# Nanobody mutations against ribonuclease VapC

The target is ribonuclease VapC from Hyphomicrobiales.

Target sequence: MIAFFDTNILVYAQQEGEKAEISQDLIERGGRISAQVLNEMANVLGKKSGRNWDEIALALADIERALEPVSPLTAKTTVGALVLARDHGLAFYDALIVASAIEDGCDTLYSEDMQHGRRFGRLVIVNPFLPGTP

Starting nanobody, numbered sequentially along the chain: QVQLVESGGGLVQAGGSLRLSCTASGYISSSAALAWYRQAPGKERELVAAINGSRNTNYADSVKGRFTISRDNTKNTVSLQMDSLKPEDTAVYYCNALWLDTGVLELRDFWGQGTQVTVSS

Folding the sequences together gives this model.
């Protein structure tokens, strides 16, 4: 299994509770994220937790240390995301995350916000917070 | 239309080596995620190794250190070097190419027909 993480997985891993524990366990097992996920994390930490830029930088450094090399966004990624938005009805920034997971050769995208069990070729979206989900 | 053709399967003794090759009969994007999957009798198809357009590689835990995936974009090939083979590696091996094609605006997903690998004890 080669996993890719949606932003909310990383957000939950910074918190406490059952979703945080699940998210931390998933990240410890390894996987990938894109620069879009880091951008969204920076925005969430700034807006929701009121962290200053130094605190955000520390949080992102911890994420990068815990995960595989962060995948870049390219113009090709953006055009690929348009295909997914057009043909699969994804919101555009969700489509960017899915496009990055495909480009990285992942078979699993962990996400709470996208429909569990959706497939894009061999890539499957998995909501890890559903009851009975391993 | 793209066809993927695997070769290099066969019968080998445990501890031996095989090299699988997969050649495309048409255009494969240099950004494509290329992968090898395998399916043993009575089991689900599983990911063995993947290589992305930046040549980042990932391996299933069961094959790490024994298998090496590589790609040659000029020859439209993806290869799997399999060393220190075990009877548990016995399966049909499939290559896969998956990418979002920005020229024709489609998700492109192609599978080979598979090649048998049998590792005798």

All structures and binding changes here are computed predictions, not measurements.

## Trial 1: N56S

Q: The starting nanobody is the first reference. What does shortening N56 in its CDR2 to serine do?

A: Predicted affinity decreases, so the reference stays. Both side chains only graze target R32, leaving the drop unexplained.

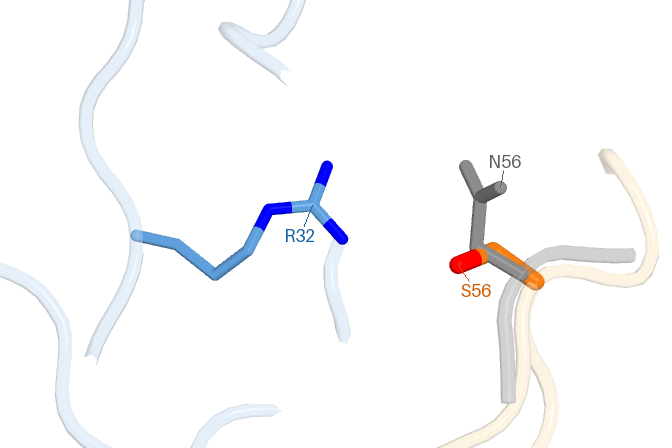
N56S beside target R32, with the old side chain gray, the new one orange and target residues blue. Here and below, any dashes link polar atoms that lie close in one sampled model; the text counts only contacts that most of the models share.

## Trial 2: D109P

Q: How does proline fare in place of CDR3's D109?

A: A much weaker binder is expected, and the mutation is dropped. The aspartate lightly touches target G121 and R122, while the variant cannot be placed reliably. Proline may restrict the backbone unfavorably.

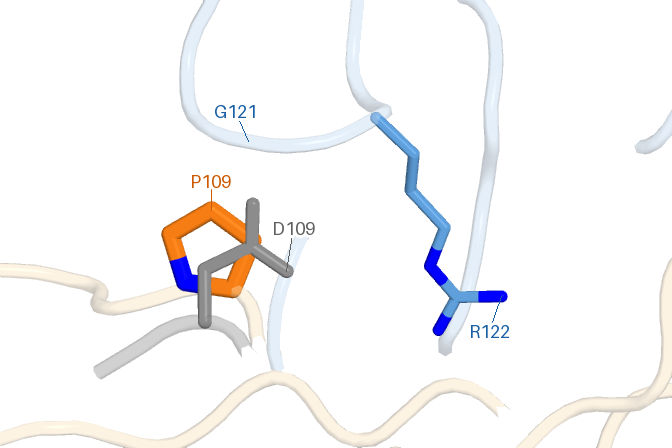
D109P overlaid on the reference pose, with target G121 and R122.

## Trial 3: A35T

Q: What if CDR1's A35 becomes threonine?

A: Predicted affinity falls sharply, and alanine stays. It just brushes target R122, and the variant has no dependable pose. A branched side chain may not fit here.

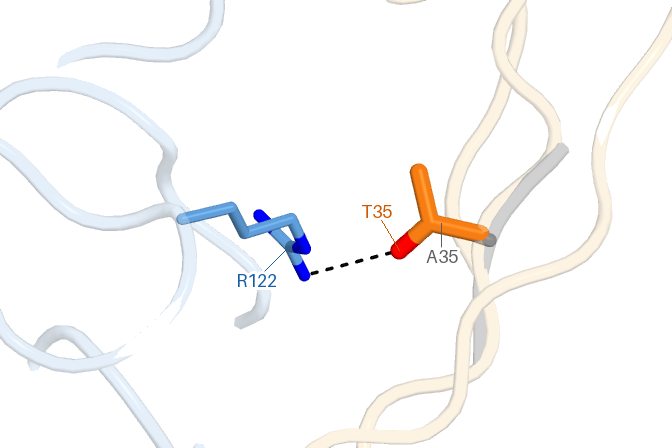
A35T with target R122.

## Trial 4: T102S

Q: Does removing a methyl group from CDR3's T102 matter?

A: Predicted affinity decreases greatly, so threonine is retained. It rests against V79 on a target helix, whereas the serine variant's placement is uncertain. The methyl may supply a useful hydrophobic contact.

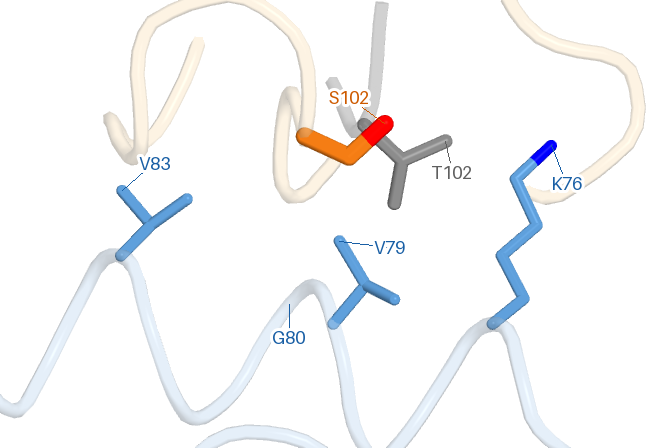
T102S overlaid on the reference pose, with target K76, V79, G80 and V83.

## Trial 5: G53L

Q: What follows when CDR2's G53 gains a leucine side chain?

A: The variant is expected to bind far more weakly and is discarded. Glycine has no consistent target contact, and the variant has no reliable pose. Contacts offer no explanation, though the loop may need glycine's flexibility.

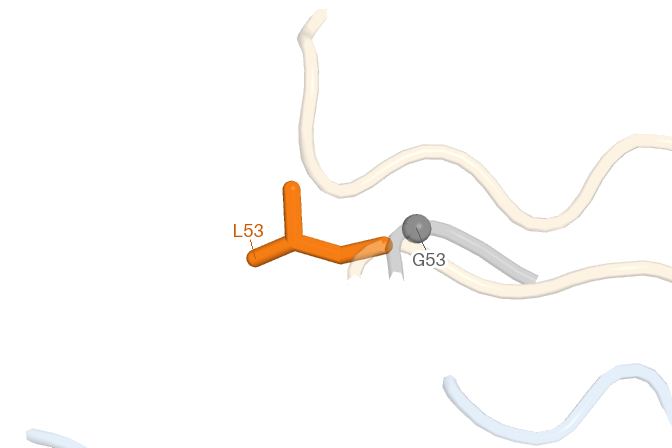
G53L, with no target residue close enough to draw.

## Trial 6: L100K

Q: What does lysine do in place of CDR3's L100?

A: It causes a large decrease in predicted affinity, so leucine stays. Leucine nestles among target G80, V83, L84, A99 and I102, a hydrophobic patch on the helices. The variant's pose is uncertain, plausibly because burying a charge there is costly.

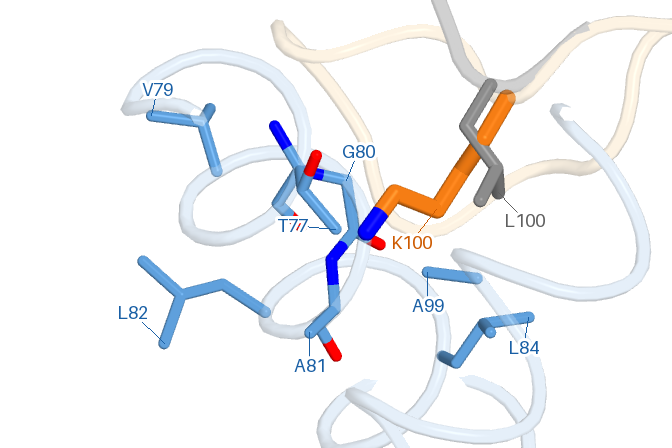
L100K overlaid on the reference pose, with target residues including G80, L84 and A99.

## Trial 7: N58Y

Q: What if CDR2's N58 becomes tyrosine?

A: Predicted affinity increases, and this variant becomes the reference. Asparagine lies against target I2. Tyrosine covers both M1 and I2 and hydrogen-bonds to M1's backbone, so its ring and hydroxyl probably both suit the target's N-terminus.

Elsewhere, binder N52 gains a hydrogen bond to target D104's backbone and binder L98 meets target G121, while binder L47 leaves target D107.

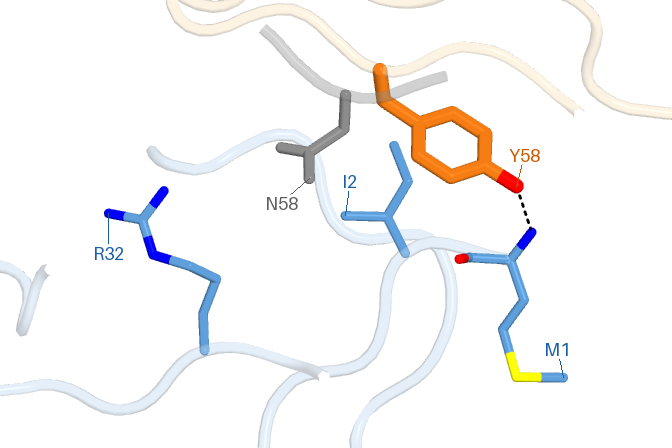
N58Y with target M1, I2 and R32.

## Trial 8: S31A

Q: What comes of removing the hydroxyl from CDR1's S31?

A: A weaker binder is expected, so serine remains. It hydrogen-bonds to target K76, which alanine only skims, and that loss probably contributes. Binder N52 also loses its bond to target D104's backbone, and binder L98 and L100 lose contact with target G121 and V83, respectively.

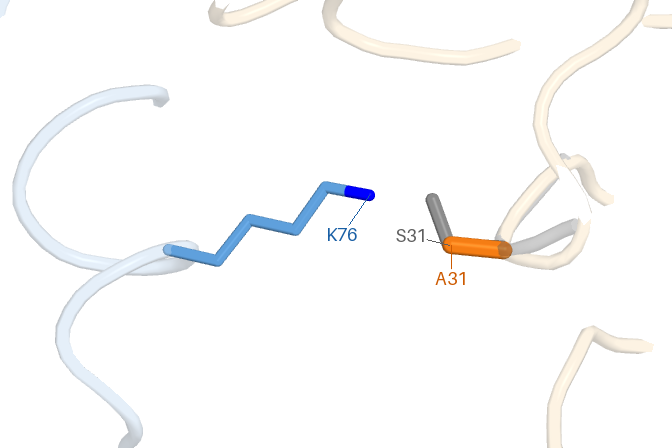
S31A with target K76.

## Trial 9: D109E

Q: How does glutamate fare in place of CDR3's D109?

A: The variant is expected to be a stronger binder, and the reference now carries N58Y and D109E. Both residues lie against target G121, but glutamate adds a hydrogen bond to target R122's backbone. With the charge unchanged, extra reach is the likely benefit. Binder L98 loses its contact with target G121.

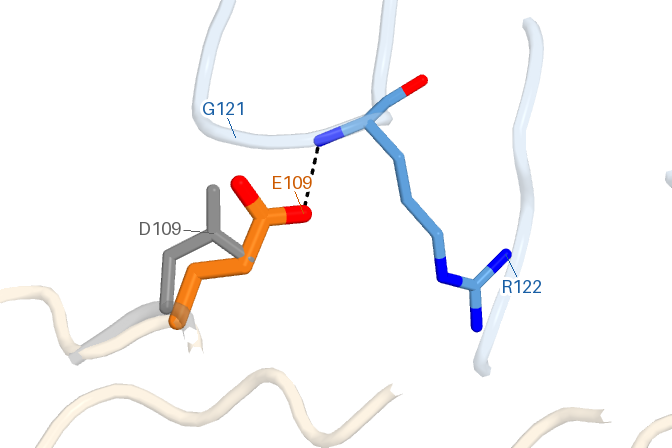
D109E with target G121 and R122.

## Trial 10: L98W

Q: What happens when CDR3's L98 grows into tryptophan?

A: Predicted affinity drops steeply, and the reference stands. Leucine contacts target I102, and tryptophan adds G121, R122 and L123. Binder L107 also reaches target I102. However, binder E109 trades its target G121 contact and R122 backbone bond for a salt bridge with R122. The bulky ring may crowd this target loop.

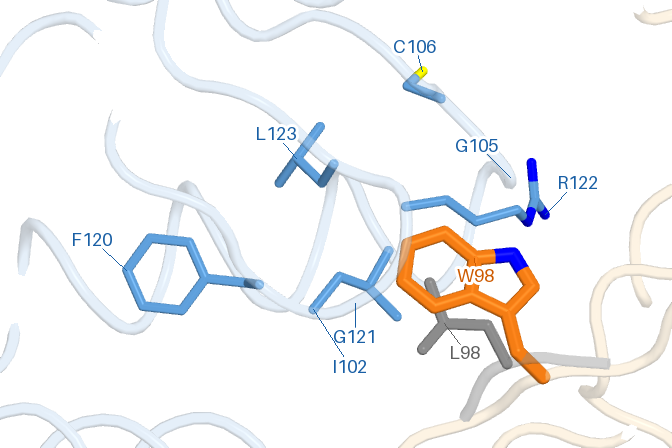
L98W with target residues including I102, G121, R122 and L123.

## Trial 11: N52Y

Q: What does tyrosine do in place of CDR2's N52?

A: Much weaker binding is predicted, so asparagine stays. It sits against target D104 and hydrogen-bonds to its backbone. The variant cannot be positioned with confidence, perhaps because a ring cannot reproduce that compact polar fit.

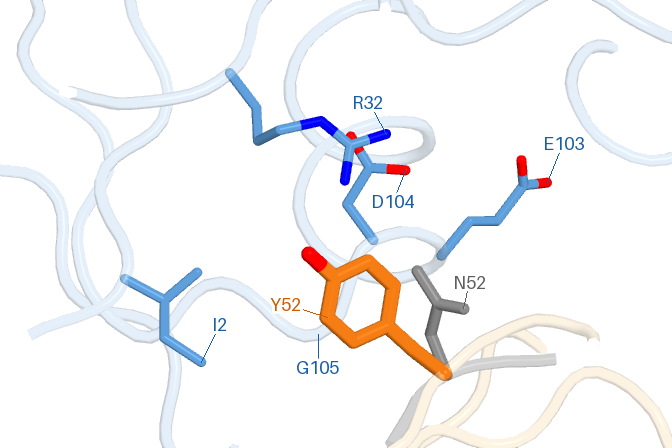
N52Y overlaid on the reference pose, with target residues including E103, D104 and G105.

## Trial 12: L107Y

Q: What if CDR3's L107 becomes tyrosine?

A: Predicted affinity decreases heavily, and leucine is kept. It lies against target F120, while tyrosine instead meets target G80, V83, L84 and I102, possibly crowding binder L100's site.

Changes spread further: binder Y58 leaves target M1 for R32, binder N52 bonds to target D104 but no longer to its backbone, and binder L47 regains target D107.

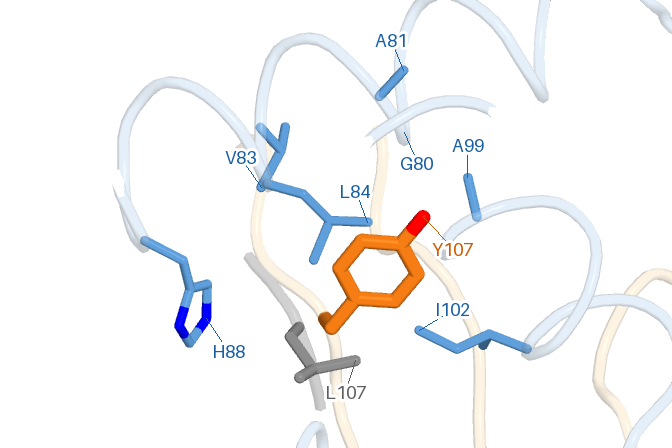
L107Y with target residues including G80, V83, L84 and I102.

## Trial 13: N56S

Q: What does serine at CDR2 position 56 do alongside N58Y and D109E?

A: Predicted affinity is essentially unchanged, and the reference stays. Either residue again only grazes target R32, so contacts do not explain the difference from trial 1.

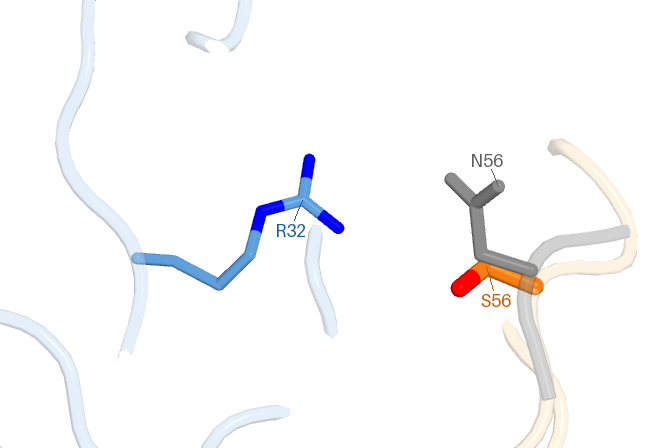
N56S with target R32.

## Trial 14: L100Y

Q: How does tyrosine fare in place of CDR3's L100?

A: A far weaker binder is expected, and the mutation is set aside. Tyrosine keeps leucine's contacts with target G80, L84, A99 and I102 but loses V83. Binder L107 gains target I102, while binder N52 loses its bond to target D104's backbone. Together with L100K, this suggests the patch prefers a compact, nonpolar side chain.

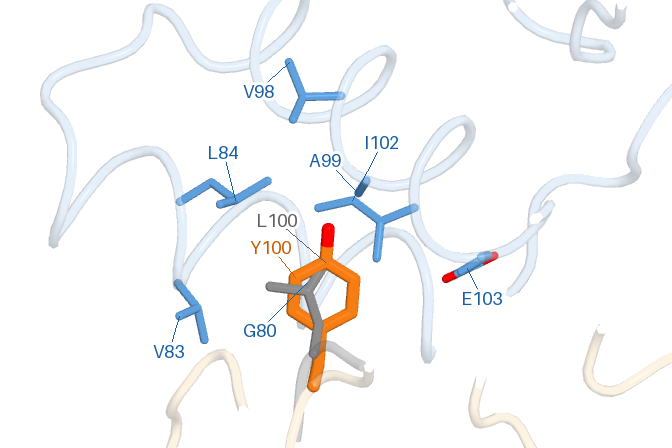
L100Y with target residues including G80, V83, L84, A99 and I102.

## Trial 15: L98Y

Q: What does tyrosine do in place of CDR3's L98?

A: Predicted affinity decreases, though less than with tryptophan, and leucine remains. Tyrosine keeps the contact with target I102, adds target G105 and R122, and hydrogen-bonds to target C106's backbone. Both aromatic residues touch more yet fare worse, suggesting limited room.

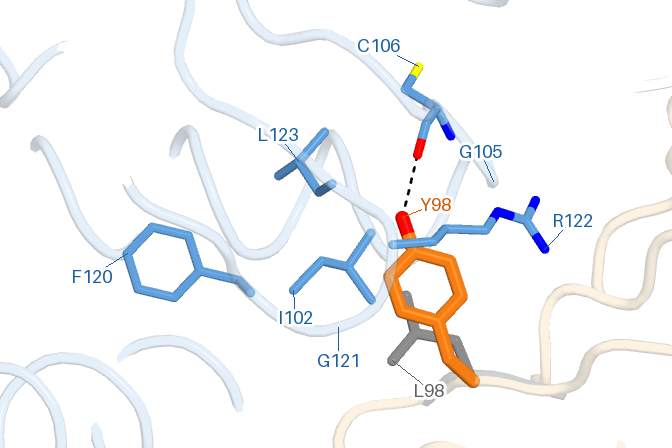
L98Y with target residues including I102, G105, C106 and R122.

## Trial 16: L105F

Q: What if CDR3's L105 becomes phenylalanine?

A: Predicted affinity holds about level, so the reference is unchanged. Both residues contact target V83 and hydrogen-bond through their own backbone to target R86. The ring adds packing against target L82 and R86 without evident benefit.

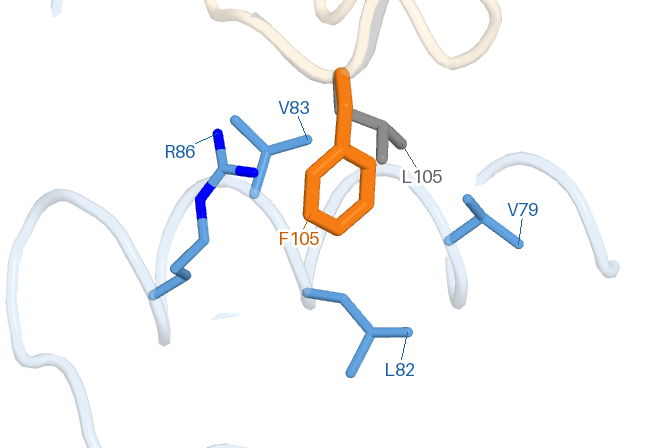
L105F with target V79, L82, V83 and R86.

## The final design

The best design carries N58Y and D109E. Its interface is confidently modelled, and it is expected to be a much stronger binder than the starting nanobody.

Final sequence: QVQLVESGGGLVQAGGSLRLSCTASGYISSSAALAWYRQAPGKERELVAAINGSRNTYYADSVKGRFTISRDNTKNTVSLQMDSLKPEDTAVYYCNALWLDTGVLELREFWGQGTQVTVSS

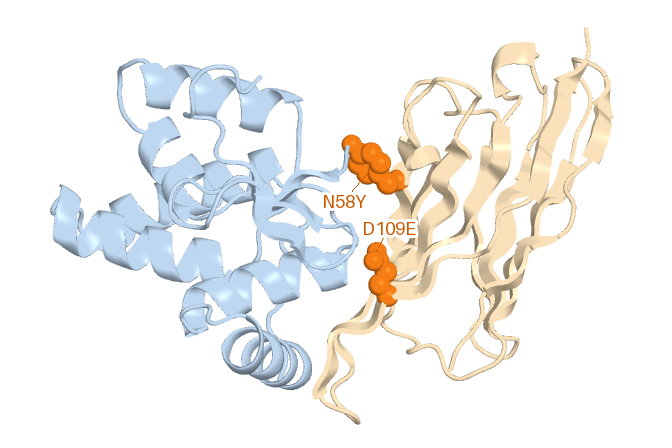
The final complex, with the target pale blue, the binder pale orange and side chains that differ from the start as orange spheres.

## What this target wants from a binder

The predictions favor compact, largely nonpolar CDR3 side chains: L100 in the target's helical patch, L98 against target I102, L107 against target F120, and T102 against target K76 and V79. Binder position 105, beside target V83 and R86, accepts leucine or phenylalanine.

Around these, the predictions favor hydrogen bonds of the right reach: binder Y58, N52 and E109 to the backbones of target M1, D104 and R122, respectively, and probably binder S31 to target K76. Binder Y37 and N96 also bond to target R122, and binder L47 contacts target I2, though none of these three was varied.

On the binder, the predictions argue against the aromatic residues tried at 52, 98, 100 and 107, lysine at 100, serine at 102, alanine at 31, proline at 109, and added bulk at 35 or 53. More contacts alone do not ensure higher predicted affinity.